User: A phenylalanine on a helix sits at the centre of this site, with a nanobody's CDR1 and CDR3 gathered around it. The target is a hydrogenase maturation protease from Thermoplasmata.

Target sequence: MSSFAVVGLGNPLRGDDGVGIVLIERLRECSVKLPRGVEILDGGTGGLGLVHVFSRFETIIVVDAVDFGGKPGAYRFFKLDEVESFSSDNVLSSHEDDFLKVLSFFKKLDSSPKKVFVFGVQPKSVSYGMKLSSEVEERVGFLVDELIKKVTSVFS

Starting nanobody: DVQLVESGGGVVQPGGSLRLSCVASGYTSGLLYMGWYRQAPGKEREKVAHIILSYHTEYADSAKGRFTISRDESKNTVYLQMNSLRPEDTAAYYCRAVDFETLPDYWGQGTLVTVSS

The two are predicted to dock like this:
């Protein structure tokens, strides 16, 4: 049974806030490049969708738009099972309140998952719109390649 | 504001079966986690089984294959079917619920299970 998932978060109607969804859709097209047993899931905007995923998987990579003050289309990859060391210096998900609530819920339960990582992409714009900004869109291919590397590294 | 009441405990011979029930009352709509815990005399309380979203279940190693947790949303009730009971299963069994929105723990008062020959 697989215990590894890559979960896209975001709202595809809000510009670059849809990047997590775009990346996992592209990752599905390249699934042959991934280790066997990695599941690729749409987690919606993070609330109930993440509860479903967190209940099922021991290792999770969350793919989301994250404002860390970088250039649009840059990314950071980091582990969240040591949340305290990341929260004050860092990288805030655009869905931070819902995401942190889910983490708090499962931490209270001493239950799955064991490892949670974030692949966070810097947005330019999250205004209403069904398309990524040109700055983020032009980096999608690169970001997918980087995401594959991270998935492969964490899997091993 | 949530109250949990367990029932179904009792005395049973080794190899027997019992079905525990936990009825939740009050404001129950956000109880995404419900579980069964037990505490034997002189031991720490330990998880036996839990259910999340009424379908994701996990069991302690000591319970796997013998116990089944289930939930009936229409009755706000969680069950623990315990089969092939052993003397080691003798304990007070407690129901736990956790509300997703506010995260308080809710515990029942417990129901005693005694397995003796």
């Amino acid at each position: 049974m697989s215990s590894f998932a890559v979960v896209g978060l975001g709202n595809p109607l809000r510009g670059d806030d849809g990047v997590g969804i775009v990346l996992i859709e592209r990752l599905r097209e390249c699934s042959v490049k991934l280790p066997r047993g990695v599941e690729i899931l749409d987690g919606g905007t993070g609330g109930l969708g993440l509860v479903h995923v967190f209940s099922r998987f021991e290792t999770i990579i969350v793919v989301d738009a994250v404002d860390f003050g970088g250039k649009p289309g840059a990314y950071r990859f980091f582990k969240l099972d040591e949340v305290e060391s990341f929260s004050s210096d860092n990288v805030l998900s655009s869905h931070e309140d819902d995401f942190l609530k889910v983490l708090s819920f499962f931490k209270k339960l001493d239950s799955s998952p064991k490892k949670v990582f974030v692949f966070g992409v810097q947005p330019k714009s999250v205004s209403y719109g069904m398309k990524l900004s040109s700055e983020v869109e032009e980096r999608v291919g690169f970001l997918v390649d980087e995401l594959i590397k991270k998935v492969t590294s964490v899997f091993s | 504001d949530v109250q949990l009441v367990e029932s179904g405990g009792g005395v049973v011979q080794p190899g027997g079966s019992l079905r525990l029930s936990c009825v939740a009352s009050g404001y129950t709509s956000g109880l995404l986690y419900m579980g069964w815990y037990r505490q034997a005399p002189g031991k720490e309380r330990e998880k036996v089984a839990h259910i999340i979203l009424s379908y994701h279940t996990e069991y302690a190693d000591s319970a796997k294959g013998r116990f089944t947790i289930s939930r009936d949303e229409s009755k706000n009730t969680v069950y623990l079917q315990m089969n092939s009971l052993r003397p080691e299963d003798t304990a007070a069994y407690y129901c736990r619920a956790v509300d997703f929105e506010t995260l308080p723990d809710y515990w029942g008062q417990g129901t005693l299970v005694t397995v003796s020959s």

How do they meet, numbering each chain sequentially rather than by an antibody scheme?

Reply: Every structure and every statement about binding here comes from prediction, not measurement. That phenylalanine is target Phe105, surrounded by binder Leu32, Tyr33, Val98, Phe100 and Leu103. CDR2 lies along a second target helix, from Val51 to Arg56. Binder Glu101 and Asp105 form salt bridges with target Lys101 and Lys108, respectively. This design is the first baseline, meaning the best so far, from which each variant is made and against which it is judged.

User: What happens with Val98Trp and Glu101Tyr in CDR3?

Reply: Val98 rests against target Phe105, Lys108 and Leu109, while Glu101 pairs with target Lys101. Predicted affinity decreases sharply, and no reliable binding pose emerges. Tryptophan may be too bulky here, or the lost charge pair may matter.

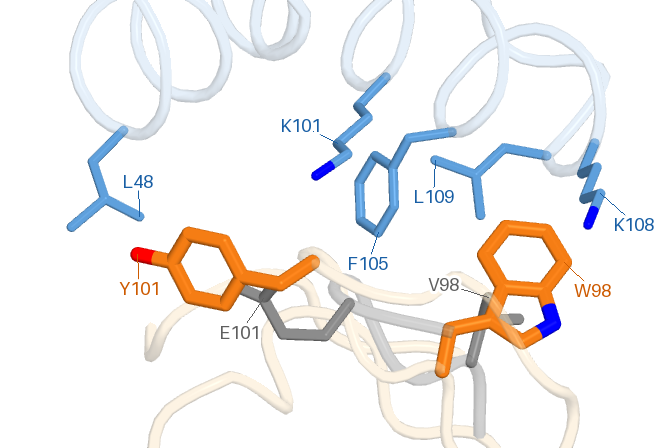
Val98Trp and Glu101Tyr, with old side chains gray, new ones orange, and target residues, including Lys101 and Phe105, blue. Throughout, dashed lines are the polar contacts of just the one model drawn; only those that persist from model to model count as bonds in the text.

User: And Leu53Phe with His56Tyr, in CDR2?

Reply: Leu53 touches target Val51 and His52, and His56 touches target Ser55 and Arg56. This variant is a better predicted binder and becomes the baseline. Both new rings keep those partners, and Tyr56 also packs against target His52, hydrogen bonding to it in place of binder Tyr55. Elsewhere, binder Tyr37 and Lys47 reach target Asp110, and binder Phe100 reaches target Leu48. The larger rings probably cover the helix more fully, though neither earns the credit alone.

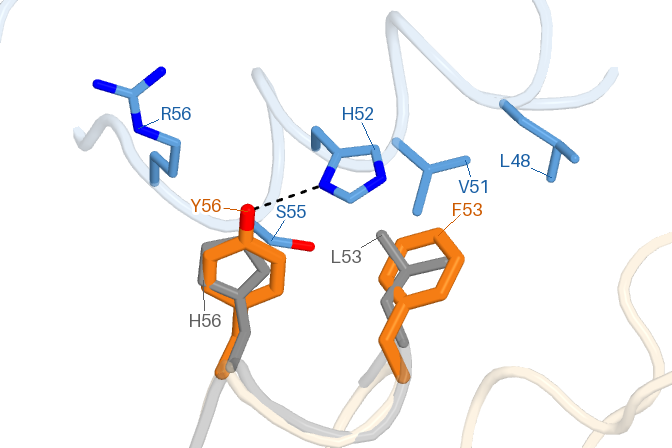
Leu53Phe and His56Tyr beside target Val51, His52, Ser55 and Arg56.

User: What about Tyr56Thr?

Reply: Tyr56 spans target His52, Ser55 and Arg56. With threonine, the nanobody is predicted to bind more weakly. Thr56 reaches only target Ser55, and although binder Tyr55 regains its hydrogen bond, that apparently cannot replace the ring's coverage.

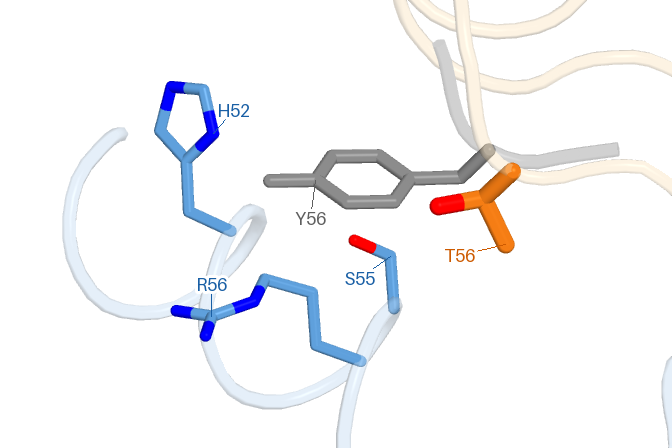
Tyr56Thr with target His52, Ser55 and Arg56.

User: In CDR1, how do Leu32Ile and Tyr33Arg fare?

Reply: Leu32 contacts target Val51 and Phe105, and Tyr33 contacts target Phe105 and Leu109. The pair is predicted to be strongly deleterious, and the nanobody cannot be placed with confidence. A charge beside this hydrophobic patch could be responsible, as could isoleucine's different branching.

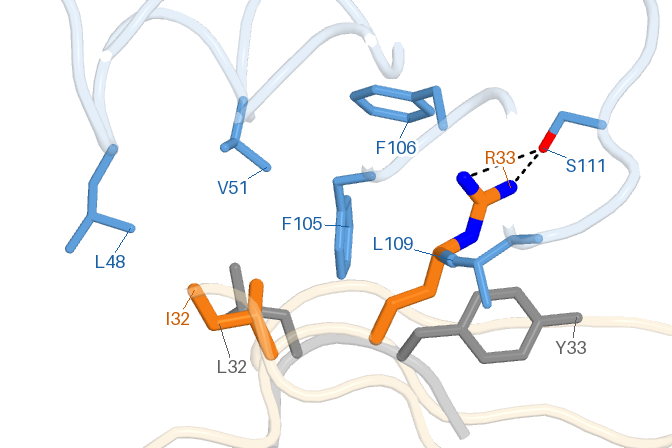
Leu32Ile and Tyr33Arg near target Val51, Phe105 and Leu109.

User: What does Tyr33Ser do alongside Phe53Leu?

Reply: Tyr33 lies on target Phe105 and Leu109, and Phe53 on target Val51 and His52. The combination is predicted to be roughly neutral, so the baseline stays. Ser33 keeps both partners, while Leu53 only grazes target His52. Binder Lys47 and His50 gain contacts with target Leu109, and binder Ile52 with target Phe105, which may compensate for the smaller side chains.

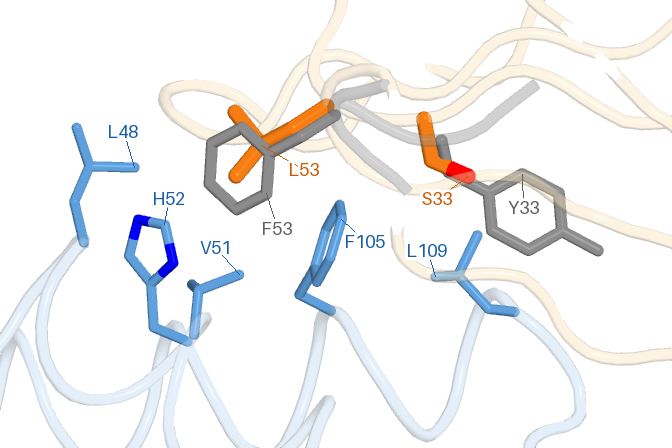
Tyr33Ser and Phe53Leu with target Val51, His52, Phe105 and Leu109.

User: And Phe100Leu?

Reply: This CDR3 ring sits among target Leu48, Val51, Lys101, Val102 and Phe105. Predicted affinity decreases. Of those, leucine retains only Lys101 and Phe105, and binder Tyr37 and Lys47 let go of target Asp110. Being hydrophobic seems insufficient without the size to fill the space between the helices.

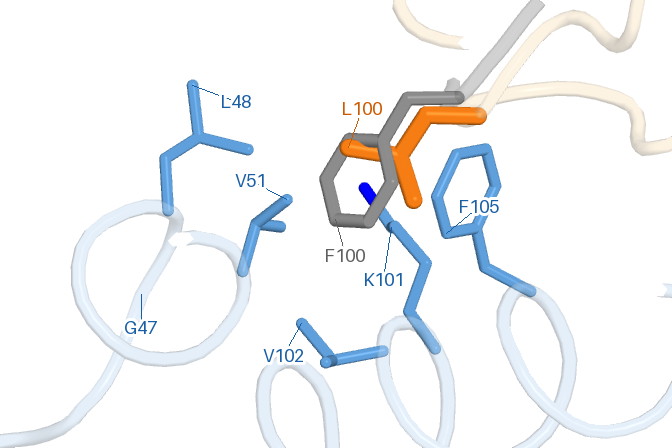
Phe100Leu among target Leu48, Val51, Lys101, Val102 and Phe105.

User: How about Phe100Tyr with Asp105Gly?

Reply: Phe100 occupies that same hollow, and binder Asp105 leans on target Lys108. This is a far poorer predicted binder, with no dependable pose. Burying a hydroxyl may be costly, or glycine may loosen CDR3 while removing a charge near the lysine.

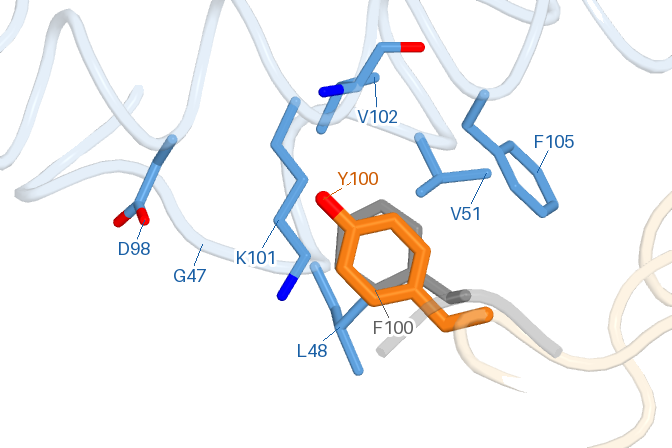
Phe100Tyr among target Leu48, Val51, Val102 and Phe105.

User: What comes of Ile52Phe with Asp105Ile?

Reply: Ile52, in CDR2, touches target Phe106, and Asp105 touches target Lys108. The variant is predicted to bind much more weakly, and its placement is uncertain. The ring may crowd the interface. This variant and the previous one both remove Asp105, which hints that it matters, but neither isolates it.

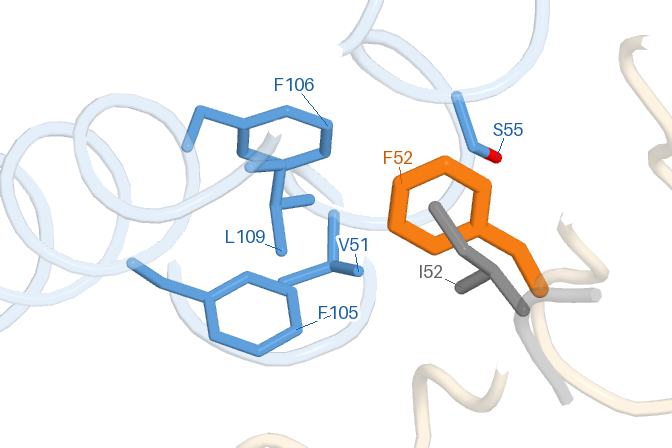
Ile52Phe near target Ser55, Phe105, Phe106 and Leu109.

User: And Arg96Met with Leu103Phe, in CDR3?

Reply: Arg96 forms a salt bridge with target Asp110 and hydrogen bonds to the backbone of target Lys108, close to that lysine's like charge. Leu103 contacts target Ser104, Phe105 and Lys108. The pair is predicted to be deleterious. Phe103 keeps those partners and adds target Lys101, but Met96 has no lasting contact, and binder Tyr37 and Lys47 lose target Asp110. Giving up that polar cluster is the likelier cause.

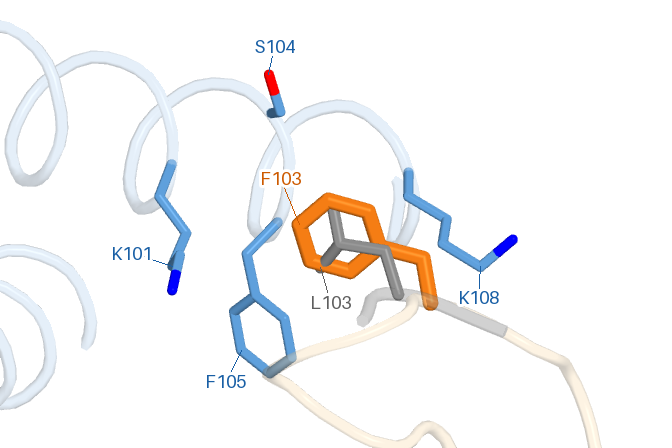
Leu103Phe with target Lys101, Ser104, Phe105 and Lys108.

User: What about Ile52Val with Tyr56Lys?

Reply: Ile52 meets target Phe106, while Tyr56 covers target His52, Ser55 and Arg56. Predicted affinity decreases greatly, leaving no trustworthy pose. Lysine may be repelled by target Arg56, and valine may fall short of target Phe106.

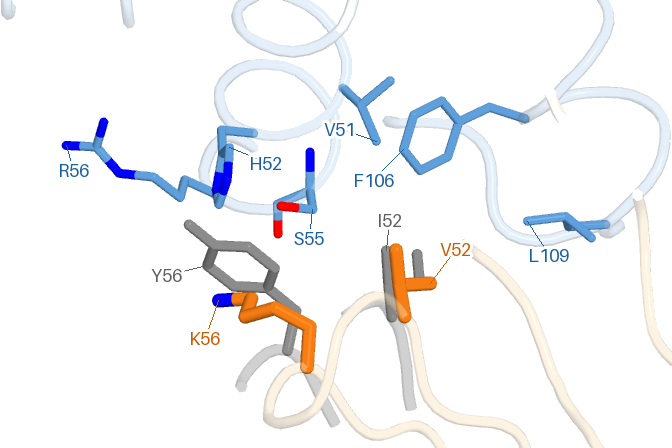
Ile52Val and Tyr56Lys near target His52, Ser55, Arg56 and Phe106.

User: How does Tyr55Glu fare?

Reply: Tyr55, in CDR2, only brushes target His52 in this baseline. The substitution is predicted to be beneficial and is carried forward. Glu55 makes no persistent contact, though binder Glu58 now touches target Ser112. A negative charge may suit a site rich in basic residues, but direct contacts do not explain the gain.

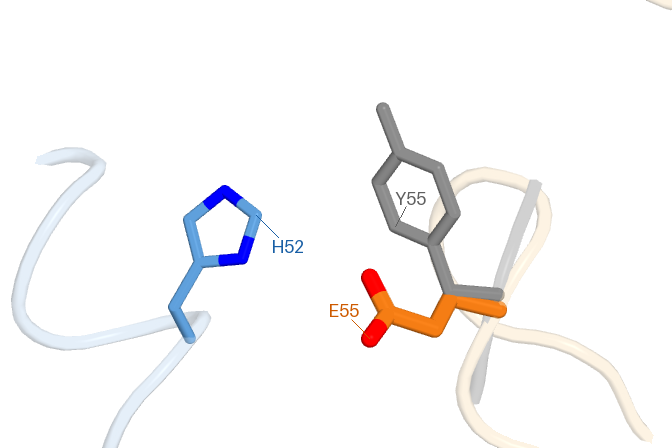
Tyr55Glu beside target His52.

User: And Val98Asn?

Reply: Val98 nestles against target Phe105, Lys108 and Leu109. The variant is a poorer predicted binder. Asn98 merely skims the first two, and binder Leu32 and Tyr33 lose target Val51 and Phe105, respectively. A polar amide probably fits badly in these nonpolar surroundings.

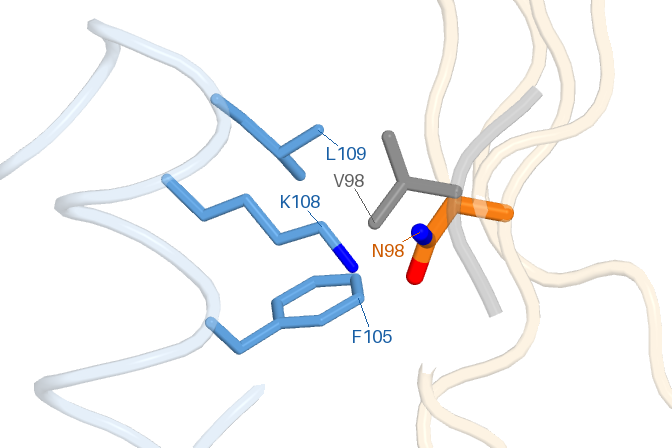
Val98Asn with target Phe105, Lys108 and Leu109.

User: What do Arg96Lys and Pro104Ser do?

Reply: Arg96 engages target Asp110 and the backbone of target Lys108, whereas Pro104, also in CDR3, has no stable contact. Predicted affinity increases, making this the baseline. Lys96 keeps the salt bridge without the backbone bond, and Ser104 stays off the target. Binder Glu101 gains a backbone hydrogen bond to target Lys101, which binder Leu103 now also touches. The loop may settle more favorably, through either substitution or both.

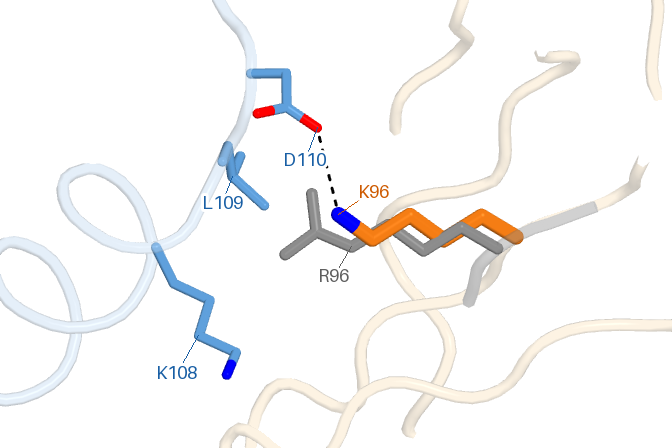
Arg96Lys with target Lys108, Leu109 and Asp110.

User: What about Tyr33Ile?

Reply: Tyr33 rests on target Phe105 and Leu109. This variant is predicted to bind far more weakly. Ile33 keeps both partners, and binder Lys47, His50 and Ile52 gain contacts with target Leu109. However, binder Leu32 loses target Val51 and Phe105, and binder Lys96 loses its salt bridge. Since serine is tolerated in an earlier pair, the trouble may be isoleucine's branched shape displacing its neighbors more than the missing ring.

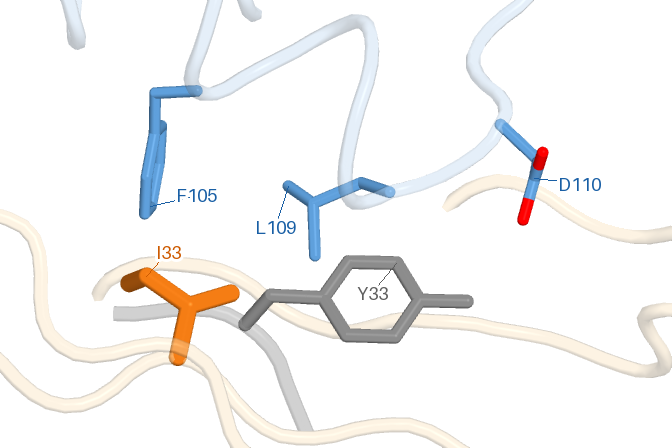
Tyr33Ile near target Phe105, Leu109 and Asp110.

User: And Lys96Glu?

Reply: Lys96 pairs with target Asp110. Reversing the charge is predicted to be deleterious. Glu96 finds no steady partner, and binder Tyr37 and Lys47 lose their hydrogen bonds to that aspartate. As with the methionine variant, this suggests that a positive charge here holds the cluster together.

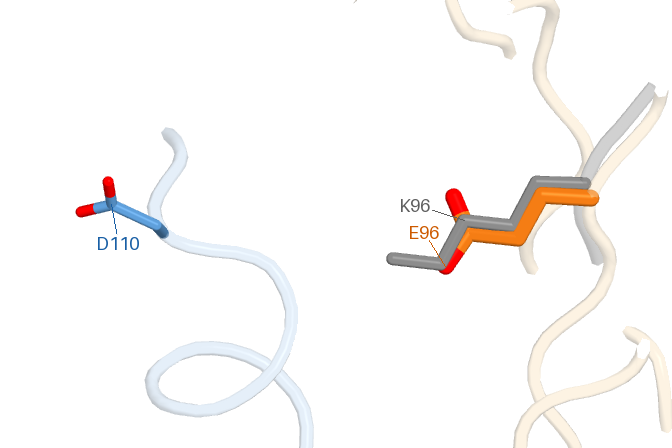
Lys96Glu beside target Asp110.

User: What happens with Tyr56Ser?

Reply: Tyr56 hydrogen bonds to target His52 and lies across target Ser55 and Arg56. Predicted affinity decreases steeply. Ser56 offers only a hydrogen bond to target Ser55, and some distant contacts with target Asp110 and Ser111 disappear. As with threonine, a hydroxyl seems a poor substitute without the ring's reach.

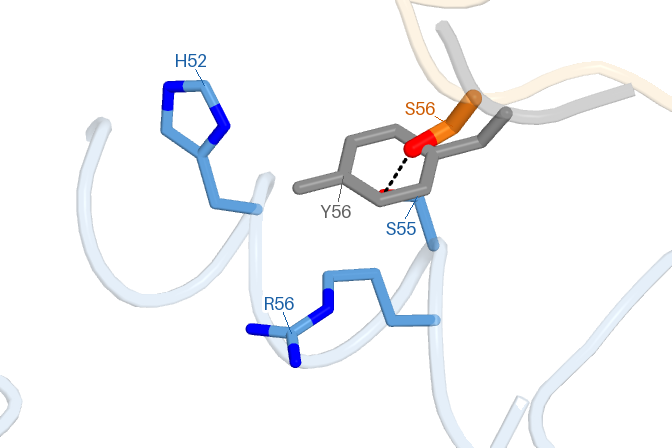
Tyr56Ser with target His52, Ser55 and Arg56.

User: How about Glu58His?

Reply: Glu58, in CDR2, sits against target Ser111 and Ser112, hydrogen bonding to the latter's side chain and backbone. The result is a poorer predicted binder. His58 makes no sustained contact, while binder Tyr37 and His50 also lose their hold on this target loop. Histidine probably cannot reproduce the carboxylate's hydrogen bonding.

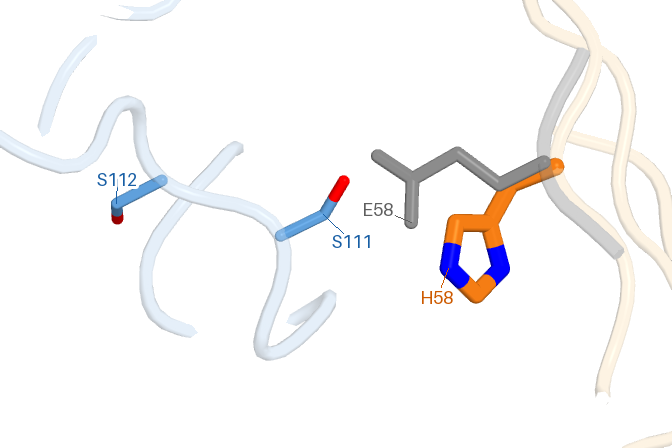
Glu58His beside target Ser111 and Ser112.

User: And Tyr56Asn with Glu58Thr?

Reply: Tyr56 covers target His52, Ser55 and Arg56, and Glu58 holds target Ser111 and Ser112. Together the substitutions are predicted to be severely deleterious. Asn56 contacts only target Ser55, bonding to its backbone, and Thr58 is disengaged. Binder Tyr37 and Lys47 also lose target Asp110. The shorter side chains likely release the helix and the loop at once.

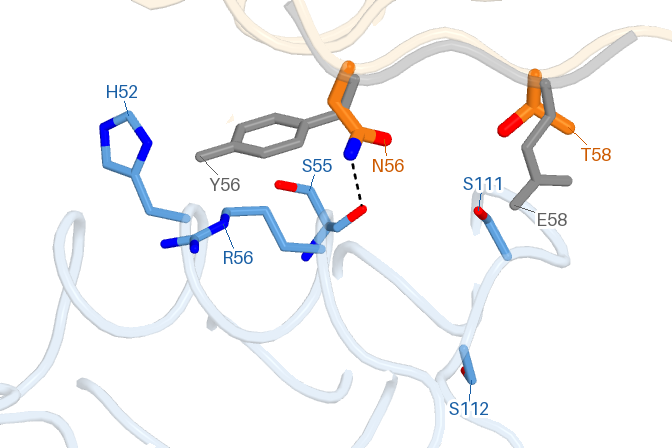
Tyr56Asn and Glu58Thr with target His52, Ser55, Arg56, Ser111 and Ser112.

User: Which design is best overall?

Reply: The one carrying Leu53Phe, Tyr55Glu, His56Tyr, Arg96Lys and Pro104Ser. It is predicted to bind far more tightly than the starting nanobody, although confidence in its modelled interface is moderate.

Its sequence: DVQLVESGGGVVQPGGSLRLSCVASGYTSGLLYMGWYRQAPGKEREKVAHIIFSEYTEYADSAKGRFTISRDESKNTVYLQMNSLRPEDTAAYYCKAVDFETLSDYWGQGTLVTVSS

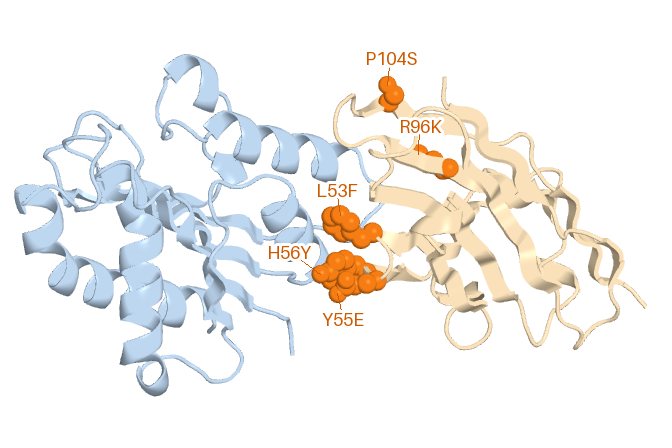
The whole complex, with the target pale blue, the binder pale orange and side chains that differ from the start as orange spheres.

User: So what does this target want from a binder?

Reply: The predictions favor a closely fitted hydrophobic core around target Phe105, with a compact nonpolar valine at binder position 98 and a phenylalanine at 100 reaching between the helices, flanked by binder Leu32, Tyr33 and Leu103.

At one edge, they favor tyrosine at binder position 56, long enough to cover target His52, Ser55 and Arg56 and able to hydrogen bond to the histidine. At the target's loop, they favor a positive residue at binder position 96 facing target Asp110, and glutamate at 58 facing target Ser112. Glutamate is also preferred over tyrosine at binder position 55, despite lacking a direct partner.

On the binder, the predictions argue against short side chains at 56, isoleucine at 33, asparagine at 98, leucine at 100, histidine at 58 and a negative charge at 96. Extra bulk at 52 or 98, a positive charge at 33 or 56, and removal of Asp105 also look unfavorable, though that evidence comes only from paired substitutions.